# Exploring an antibody interface with a fungal ubiquitin-like protein

The target is a ubiquitin-like domain-containing protein from Agaricomycetes.

Target sequence (residues written without a prefix): MGVGEEGEDIKPKLNVNIEYEGQICTMKLKSVTPFAKVFQAAEKRFNKEPGTLKFLFEGQRLRAEMTPAEVAMEDGDTIDAHLEQLGGAHCGQSMAST

Starting antibody Fv (heavy chain H: and light chain L:, each numbered sequentially): VH: QVQLQESGPGLVKPSETLSLTCTVSGFDISKSQLHWVRQAPGKGLEWLGVIDQKGKATYNTPFTSRLTISVDTSKNQFSLKLSSVTAADTAVYYCARGRNRALSHWGQGTLVTVSS VL: EIVLTQSPDFQSVTPKEKVTITCRASQSVNIYLHWYQQKPDQSPKLLIKHASLLQSGIPSRFSGSGSGTDFTLTINSLEAEDAATYYCQQGVSLPLTFGQGTKLEIK

Computed backbone of the complex, before any changes:
Amino acid sequence: MGVGEEGEDIKPKLNVNIEYEGQICTMKLKSVTPFAKVFQAAEKRFNKEPGTLKFLFEGQRLRAEMTPAEVAMEDGDTIDAHLEQLGGAHCGQSMAST
Amino acid sequence: QVQLQESGPGLVKPSETLSLTCTVSGFDISKSQLHWVRQAPGKGLEWLGVIDQKGKATYNTPFTSRLTISVDTSKNQFSLKLSSVTAADTAVYYCARGRNRALSHWGQGTLVTVSS
Amino acid sequence: EIVLTQSPDFQSVTPKEKVTITCRASQSVNIYLHWYQQKPDQSPKLLIKHASLLQSGIPSRFSGSGSGTDFTLTINSLEAEDAATYYCQQGVSLPLTFGQGTKLEIK
Repeated sequence: MGVGEEGEDIKPKLNVNIEYEGQICTMKLKSVTPFAKVFQAAEKRFNKEPGTLKFLFEGQRLRAEMTPAEVAMEDGDTIDAHLEQLGGAHCGQSMAST
Repeated sequence: QVQLQESGPGLVKPSETLSLTCTVSGFDISKSQLHWVRQAPGKGLEWLGVIDQKGKATYNTPFTSRLTISVDTSKNQFSLKLSSVTAADTAVYYCARGRNRALSHWGQGTLVTVSS
Repeated sequence: EIVLTQSPDFQSVTPKEKVTITCRASQSVNIYLHWYQQKPDQSPKLLIKHASLLQSGIPSRFSGSGSGTDFTLTINSLEAEDAATYYCQQGVSLPLTFGQGTKLEIK
């Protein structure tokens, strides 16, 4: 996103990078569009089932209903993806890193 | 547009405290880290420390006893104080915005000379 | 602390040639290796973050590659304005560290 863009209705899409275990994929979305489809696309791209990844931005857990604008995301920012800890679903153990 | 501007005295006497301010605009300071980096004349870049989004400062080891980094969110200002300076502290001092583990935007730098 | 070693320290190059600068980390930094350009009397400017992500406004002749410990900055078809000192920086752990720099001069 560039400073000085005009019109709230004509904001360009942001390039958003998602990193998972050294892999990066880049997706575009408007700053007012919820992350839901980006998360779904990332899970598909990284060959993960829905709900298996958690997404962090600058240390904050992102929820699917949040938008880039709500977390002050800028063009070219990177979201860190990690395996979600699945309570009880996988014999009670999973790897999580922060 | 993101802007950072360092300011402060260009000349500091040995044993005194070097004090700099970084004034920022164009980004939400509660969502970014602010770093201080210096560069002695003709030398490489040396990281001094960072203040994070929660106001917690972390300093490079050689500076832990002399360096203070702070923030005044109401003024969009970050401060650096380096006590007990010597000629070895002569450098260009930069503030830089930390984002995604990189220093995405830098101020223009201010030269501080330590001389009697 | 993670030590970054750049190669070469200095290179005199002809315009339009390809330039390659390397950065080796003393331990893995995953993809969190960044490249900066510093022209004389200017502040550093971020060129590439996360090893390969070219920043907005940076000419496409610049590219980066690598992961883990070995990284490369490439300038395809060098231009005169590319004369500068280039630094790598790791963002994996504090203290943040920089390589010692690679100075490029134009013949």

All structures and outcomes here are a structural model's predictions, unverified by measurement.

## 1. H:N100T

H:N100 hydrogen-bonds to target E58 through both side chain and backbone, bonds to the T78 backbone, and rests against D77 and T78. Would you expect H:N100T to destabilise the complex?

Result: Yes, it is likely greatly destabilised, so the starting design remains the reference, the best design so far. No reliable pose emerges. Threonine's branching may fit this site poorly.

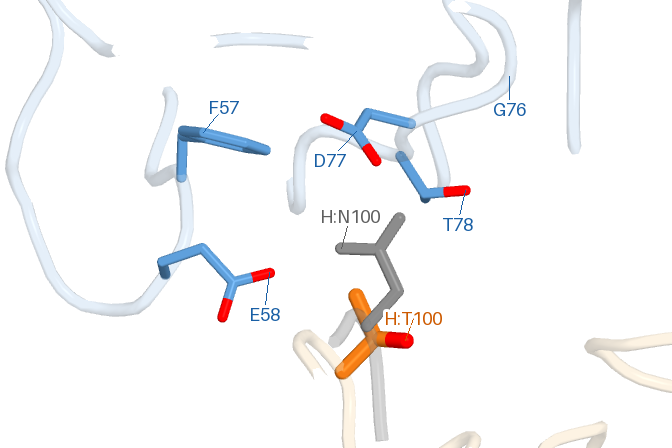
H:N100T overlaid on the reference pose, with the old side chain gray, the new one orange, and target residues including E58, D77 and T78 blue. Only one of the repeated predictions is pictured each time, with dashes for its possible hydrogen bonds; the discussion ignores those that don't recur across predictions.

## 2. H:K31R/L:I31Y

H:K31 touches target A72, while L:I31 lies against E19, G22 and I24. Which word fits binding after H:K31R/L:I31Y: stronger or weaker?

Result: Weaker, the model predicts. The pose is uncertain, and neither replacement can be singled out.

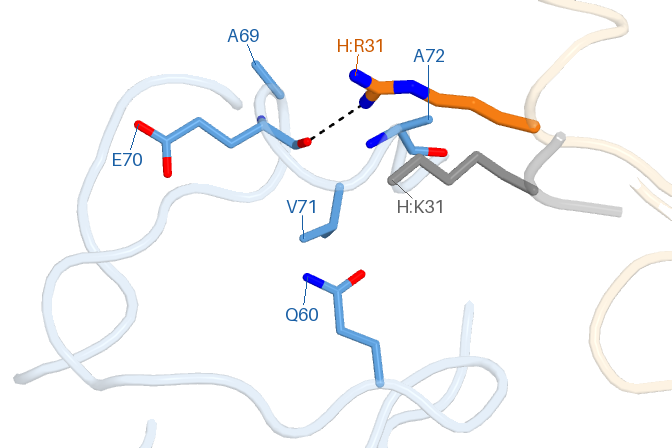
H:K31R near target E70, V71 and A72.

## 3. H:G98E

H:G98, in CDR-H3, has no consistent target contact. Does H:G98E make a better binder than the reference?

Result: No, they are predicted to be on par, and the replacement is not kept. The glutamate sits near the like-charged target E58, apparently at little net cost.

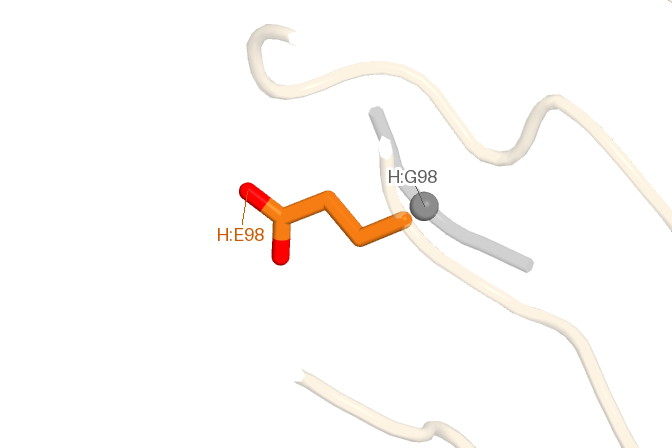
H:G98E, with no target residue close enough to draw.

## 4. H:R97Y/H:R101Y

H:R97 and H:R101 form salt bridges with target E74 and D80, respectively. Is complex formation favoured or disfavoured by H:R97Y/H:R101Y?

Result: Strongly disfavoured in the prediction, with no dependable pose. Neutral tyrosines cannot form salt bridges, which probably matters on this acidic surface.

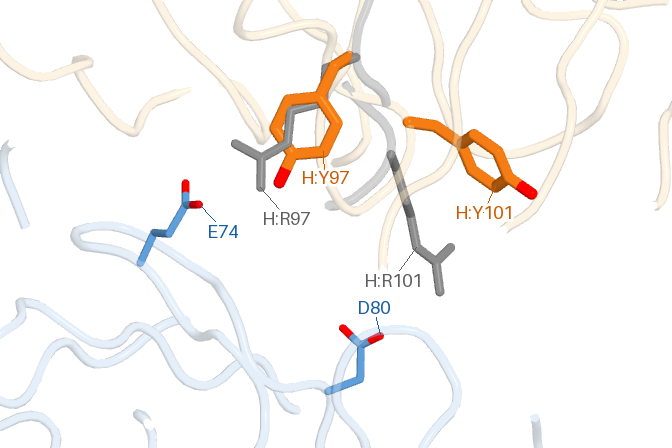
H:R97Y/H:R101Y overlaid on the reference pose beside target E74 and D80.

## 5. H:N100L

H:N100 makes hydrogen bonds to target E58 and T78. Would H:N100L hurt the binder's grip?

Result: Yes, predicted binding weakens sharply, and the model cannot place the binder confidently. Leucine is roughly asparagine's size but nonpolar, so lost hydrogen bonding is a plausible cause.

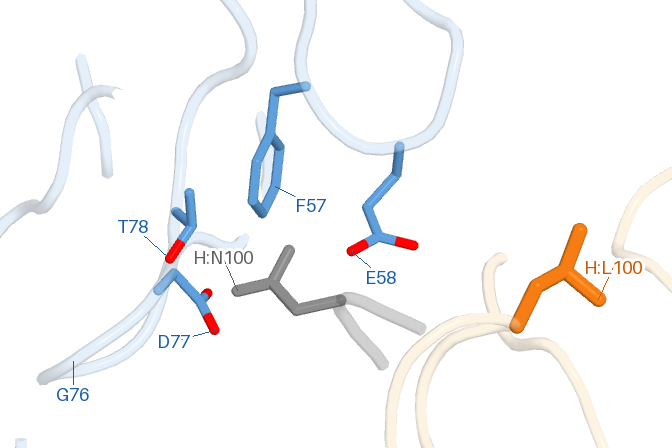
H:N100L overlaid on the reference pose near target E58, D77 and T78.

## 6. H:K31N/H:N100T

H:K31 leans on target A72, and H:N100 links E58 and T78. How does the H:K31N/H:N100T variant bind compared with the reference?

Result: It is expected to bind far more weakly, and its pose is unresolved. H:N100T alone causes a large loss, so this says little about H:K31N.

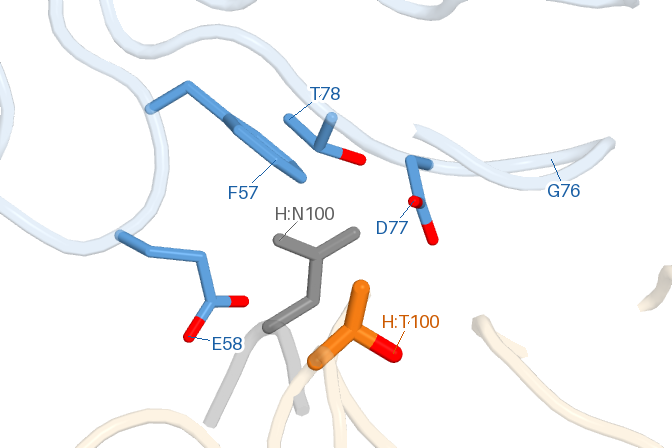
H:N100T beside target F57, E58 and T78.

## 7. H:N100T/L:I31V

H:N100 bonds to target E58 and T78, while L:I31 meets E19, G22 and I24. Would you expect H:N100T/L:I31V to destabilise the complex?

Result: Yes, it is likely destabilised. The loss is milder than with H:N100T alone, but there are no trustworthy contacts to explain why.

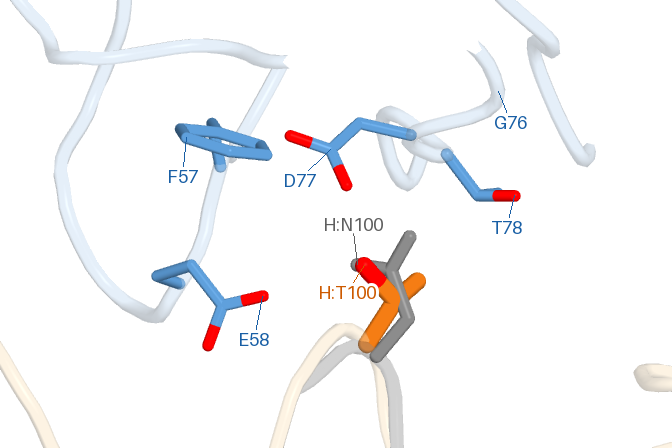
H:N100T superimposed on the reference pose by target E58, D77 and T78.

## 8. L:N30S

L:N30, in CDR-L1, only grazes target E19 and G22. Is binding stronger or weaker with L:N30S?

Result: Neither; it is predicted to be about equal, and the reference stands. Serine makes no lasting contact, suggesting that this position contributes little in the current pose.

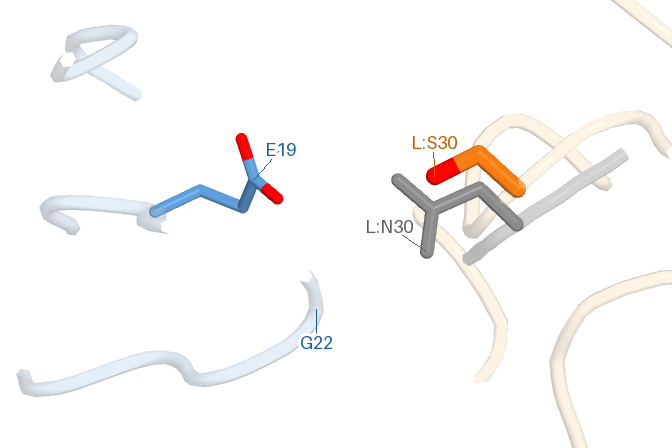
L:N30S near target E19 and G22.

## 9. H:R101Y

H:R101 pairs its positive charge with target D80. Is the H:R101Y variant a better binder than the reference?

Result: No, it is modelled as a poorer binder, with an uncertain pose. Losing the salt bridge may be responsible. The larger drop in variant 4 suggests that H:R97 matters too.

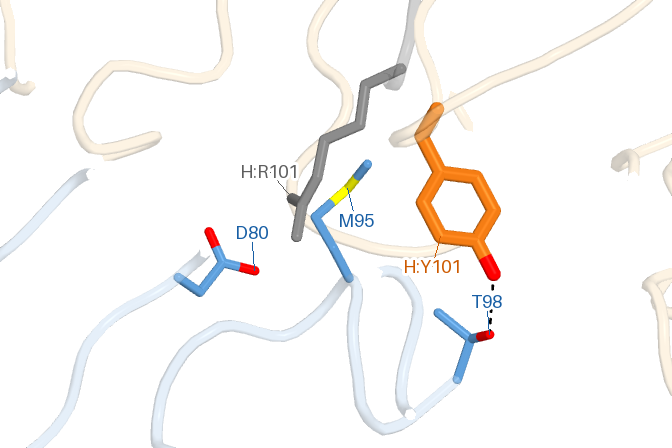
H:R101Y with target D80, M95 and T98.

## 10. H:R97K/H:N100K/L:Y32R

H:R97 pairs with target E74, H:N100 bonds to E58 and T78, and L:Y32 hydrogen-bonds to E19 and D80. Does H:R97K/H:N100K/L:Y32R favour or disfavour complex formation?

Result: The model strongly disfavours it and finds no convincing pose. Extra positive charge apparently cannot substitute for well-placed hydrogen bonds, though the three effects cannot be separated.

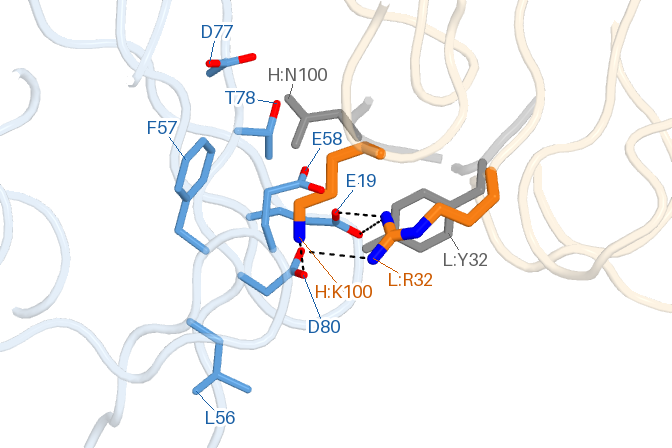
H:N100K/L:Y32R among target E19, E58, T78 and D80.

## 11. H:N100S/L:V92D

Besides its hydrogen bonds, H:N100 nestles against target D77 and T78; L:V92 has no regular target contact. Would H:N100S/L:V92D hurt the binder's grip?

Result: No, predicted binding holds about steady, and the pair is not adopted. H:S100 keeps the backbone bond to E58 and the bond to the T78 backbone. L:D92 gains no stable contact, and H:R99 loses its salt bridge to E74. Small, polar and unbranched, serine may fit where threonine and leucine do not.

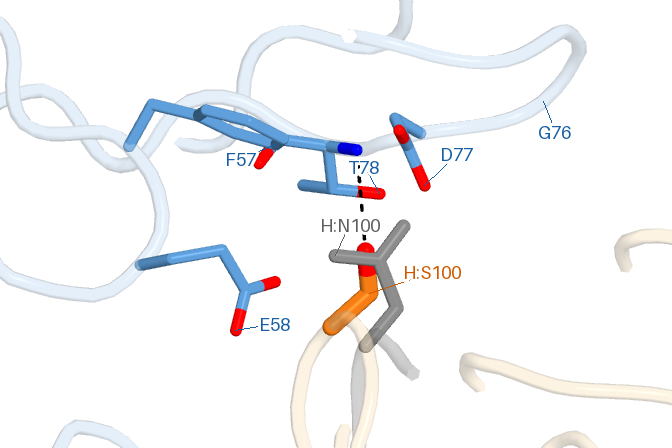
H:N100S beside target E58, D77 and T78.

## 12. H:R97S/L:N30S/L:L53R

H:R97 bridges to target E74, L:N30 brushes E19 and G22, and L:L53 rests on N17 and I24. How does binding with H:R97S/L:N30S/L:L53R compare with the reference?

Result: It is predicted to be much weaker, with no settled pose. L:N30S alone is neutral, so suspicion falls on removing the salt bridge, placing a charge beside nonpolar I24, or both.

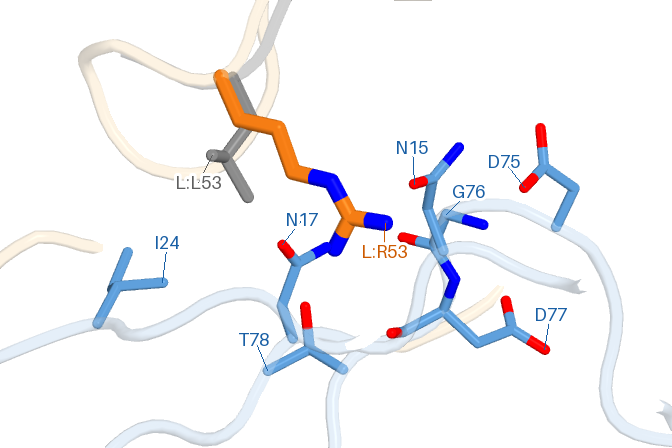
L:L53R overlaid on the reference pose near target N17, I24 and D75.

## 13. H:Q53I/H:N100T

H:Q53, in CDR-H2, just reaches target E58, a hydrogen-bond partner of H:N100. Would you expect H:Q53I/H:N100T to destabilise the complex?

Result: Yes, the complex is likely less stable. The pose is unreliable, but H:N100T is the probable cause, given its effect alone.

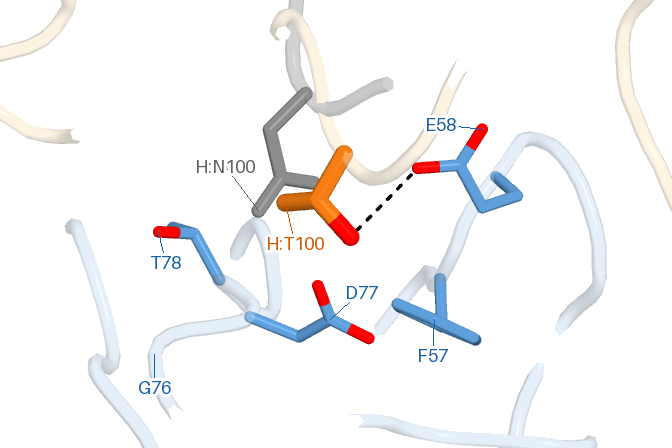
H:N100T with target E58, G76 and T78.

## 14. L:G91S

L:G91, in CDR-L3, makes no sustained target contact. Pick the word for binding with L:G91S: stronger or weaker?

Result: Stronger in the prediction, and this variant becomes the reference. Serine also lacks a steady contact, but the pose shifts. It may restrain the loop more than glycine does, although the contacts do not explain the gain.

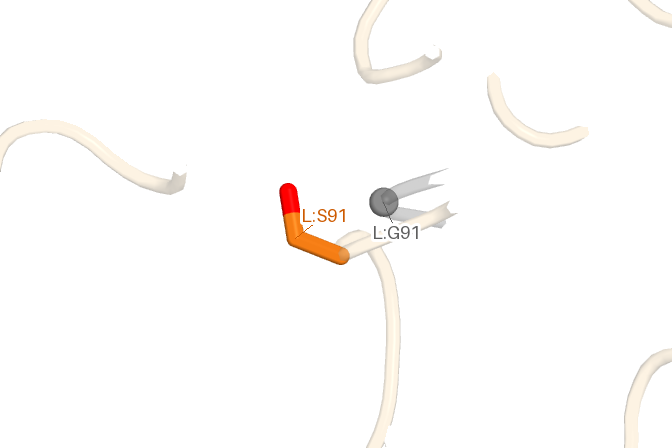
L:G91S, with no target residue near enough to show.

## 15. H:K31R/L:S52I

H:K31 sits against target A72, and L:S52, in CDR-L2, skims I24. Does H:K31R/L:S52I give a better binder than the reference?

Result: Yes, it is predicted to bind better, and both replacements are carried forward. H:R31 still touches A72, while L:I52 now packs against I24. This hydrophobic pairing could explain the gain, though neither replacement is tested alone. It also hints that L:I31Y is the liability in variant 2.

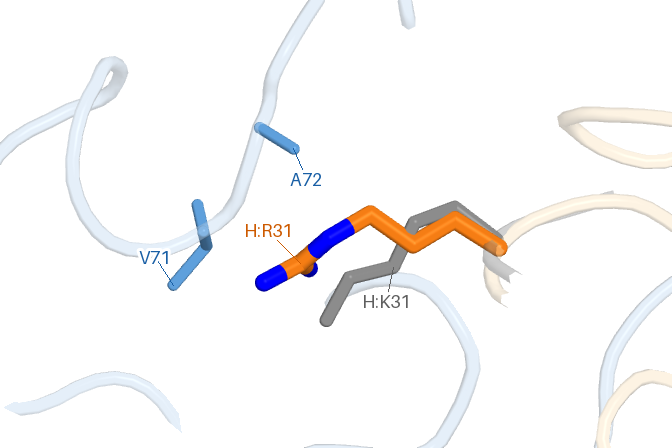
H:K31R near target V71 and A72, with the previous binder overlaid on the new pose.

## 16. H:A102T/L:V92H/L:S93T

H:A102 lightly touches target M95; L:V92 and L:S93 have no persistent target contacts. Is complex formation favoured or disfavoured by H:A102T/L:V92H/L:S93T?

Result: Favoured, according to the model, and all three join the reference. None contacts the target steadily, and H:R101 loses its salt bridge to D80, so the contacts leave the improvement unexplained.

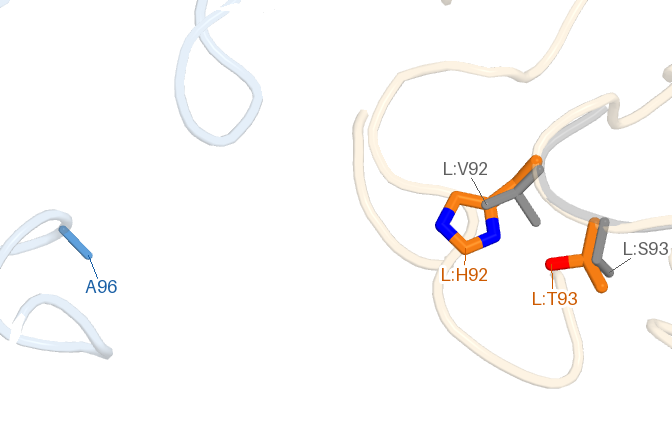
L:V92H/L:S93T near target A96.

## 17. L:I31R

L:I31 fits against target E19, G22 and I24. Would L:I31R hurt the binder's grip?

Result: Yes, predicted binding weakens greatly, and the reference stays. Arginine only grazes E19 and G22, and the pose shifts. L:H50 trades its hydrogen bond to T78 for one to E19, while the bonds from L:N30 to E19 and L:Y32 to D80 disappear. Isoleucine's compact packing probably keeps these neighbours aligned.

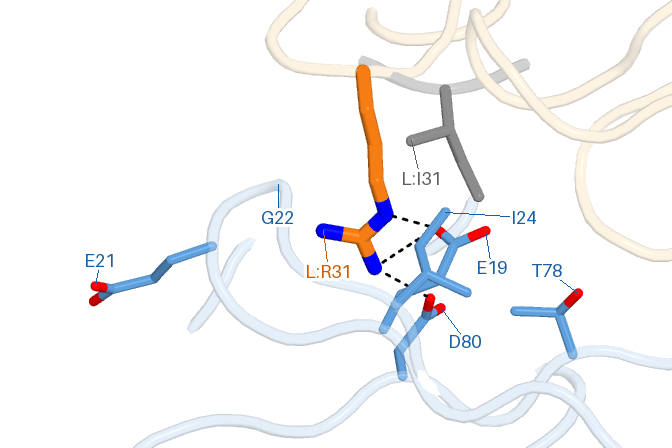
L:I31R among target E19, G22, I24, T78 and D80.

## What this target wants from a binder

The best design is variant 16, carrying H:K31R/H:A102T/L:S52I/L:G91S/L:V92H/L:S93T. It is predicted to bind far better than the start, with a confidently modelled interface.

Final sequence: VH: QVQLQESGPGLVKPSETLSLTCTVSGFDISRSQLHWVRQAPGKGLEWLGVIDQKGKATYNTPFTSRLTISVDTSKNQFSLKLSSVTAADTAVYYCARGRNRTLSHWGQGTLVTVSS VL: EIVLTQSPDFQSVTPKEKVTITCRASQSVNIYLHWYQQKPDQSPKLLIKHAILLQSGIPSRFSGSGSGTDFTLTINSLEAEDAATYYCQQSHTLPLTFGQGTKLEIK

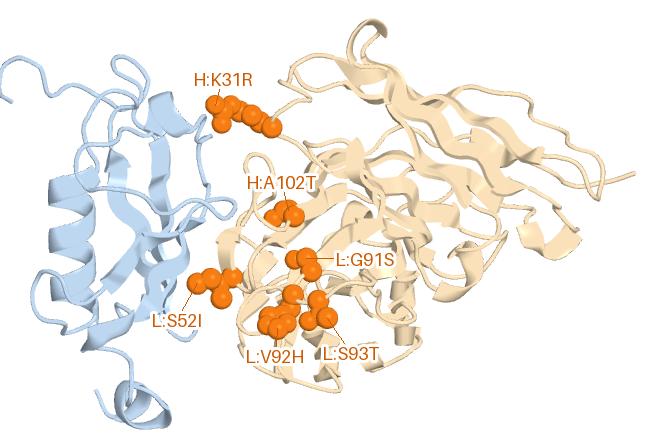
The final complex, with the target pale blue, the binder pale orange, and side chains that differ from the start as orange spheres.

The predictions favour arginines facing the target's acidic loop: H:R97 pairs with E74, and H:R99 with E74 and D77. Beside them, H:N100 bonds to E58 and the T78 backbone. That site seems to need a small, unbranched, polar side chain, with serine tolerated in one paired variant. Arginine also fares better than tyrosine at H:101, although the final design does without its salt bridge.

On the light chain, the predictions favour aliphatic packing: L:I31 against E19, G22 and I24, L:I52 against I24, and L:L53 against N17. Polar side chains surround this patch, with hydrogen bonds from L:N30 to E19, L:Y32 to D80, L:K49 to the G76 backbone and L:H50 to T78. Serine at L:91 appears to help indirectly.

The model argues against threonine or leucine at H:100, arginine at L:31 and, from combined replacements only, giving up H:R97. Although the surface is acidic, adding positive charge at the expense of close packing or hydrogen bonds is predicted to weaken binding.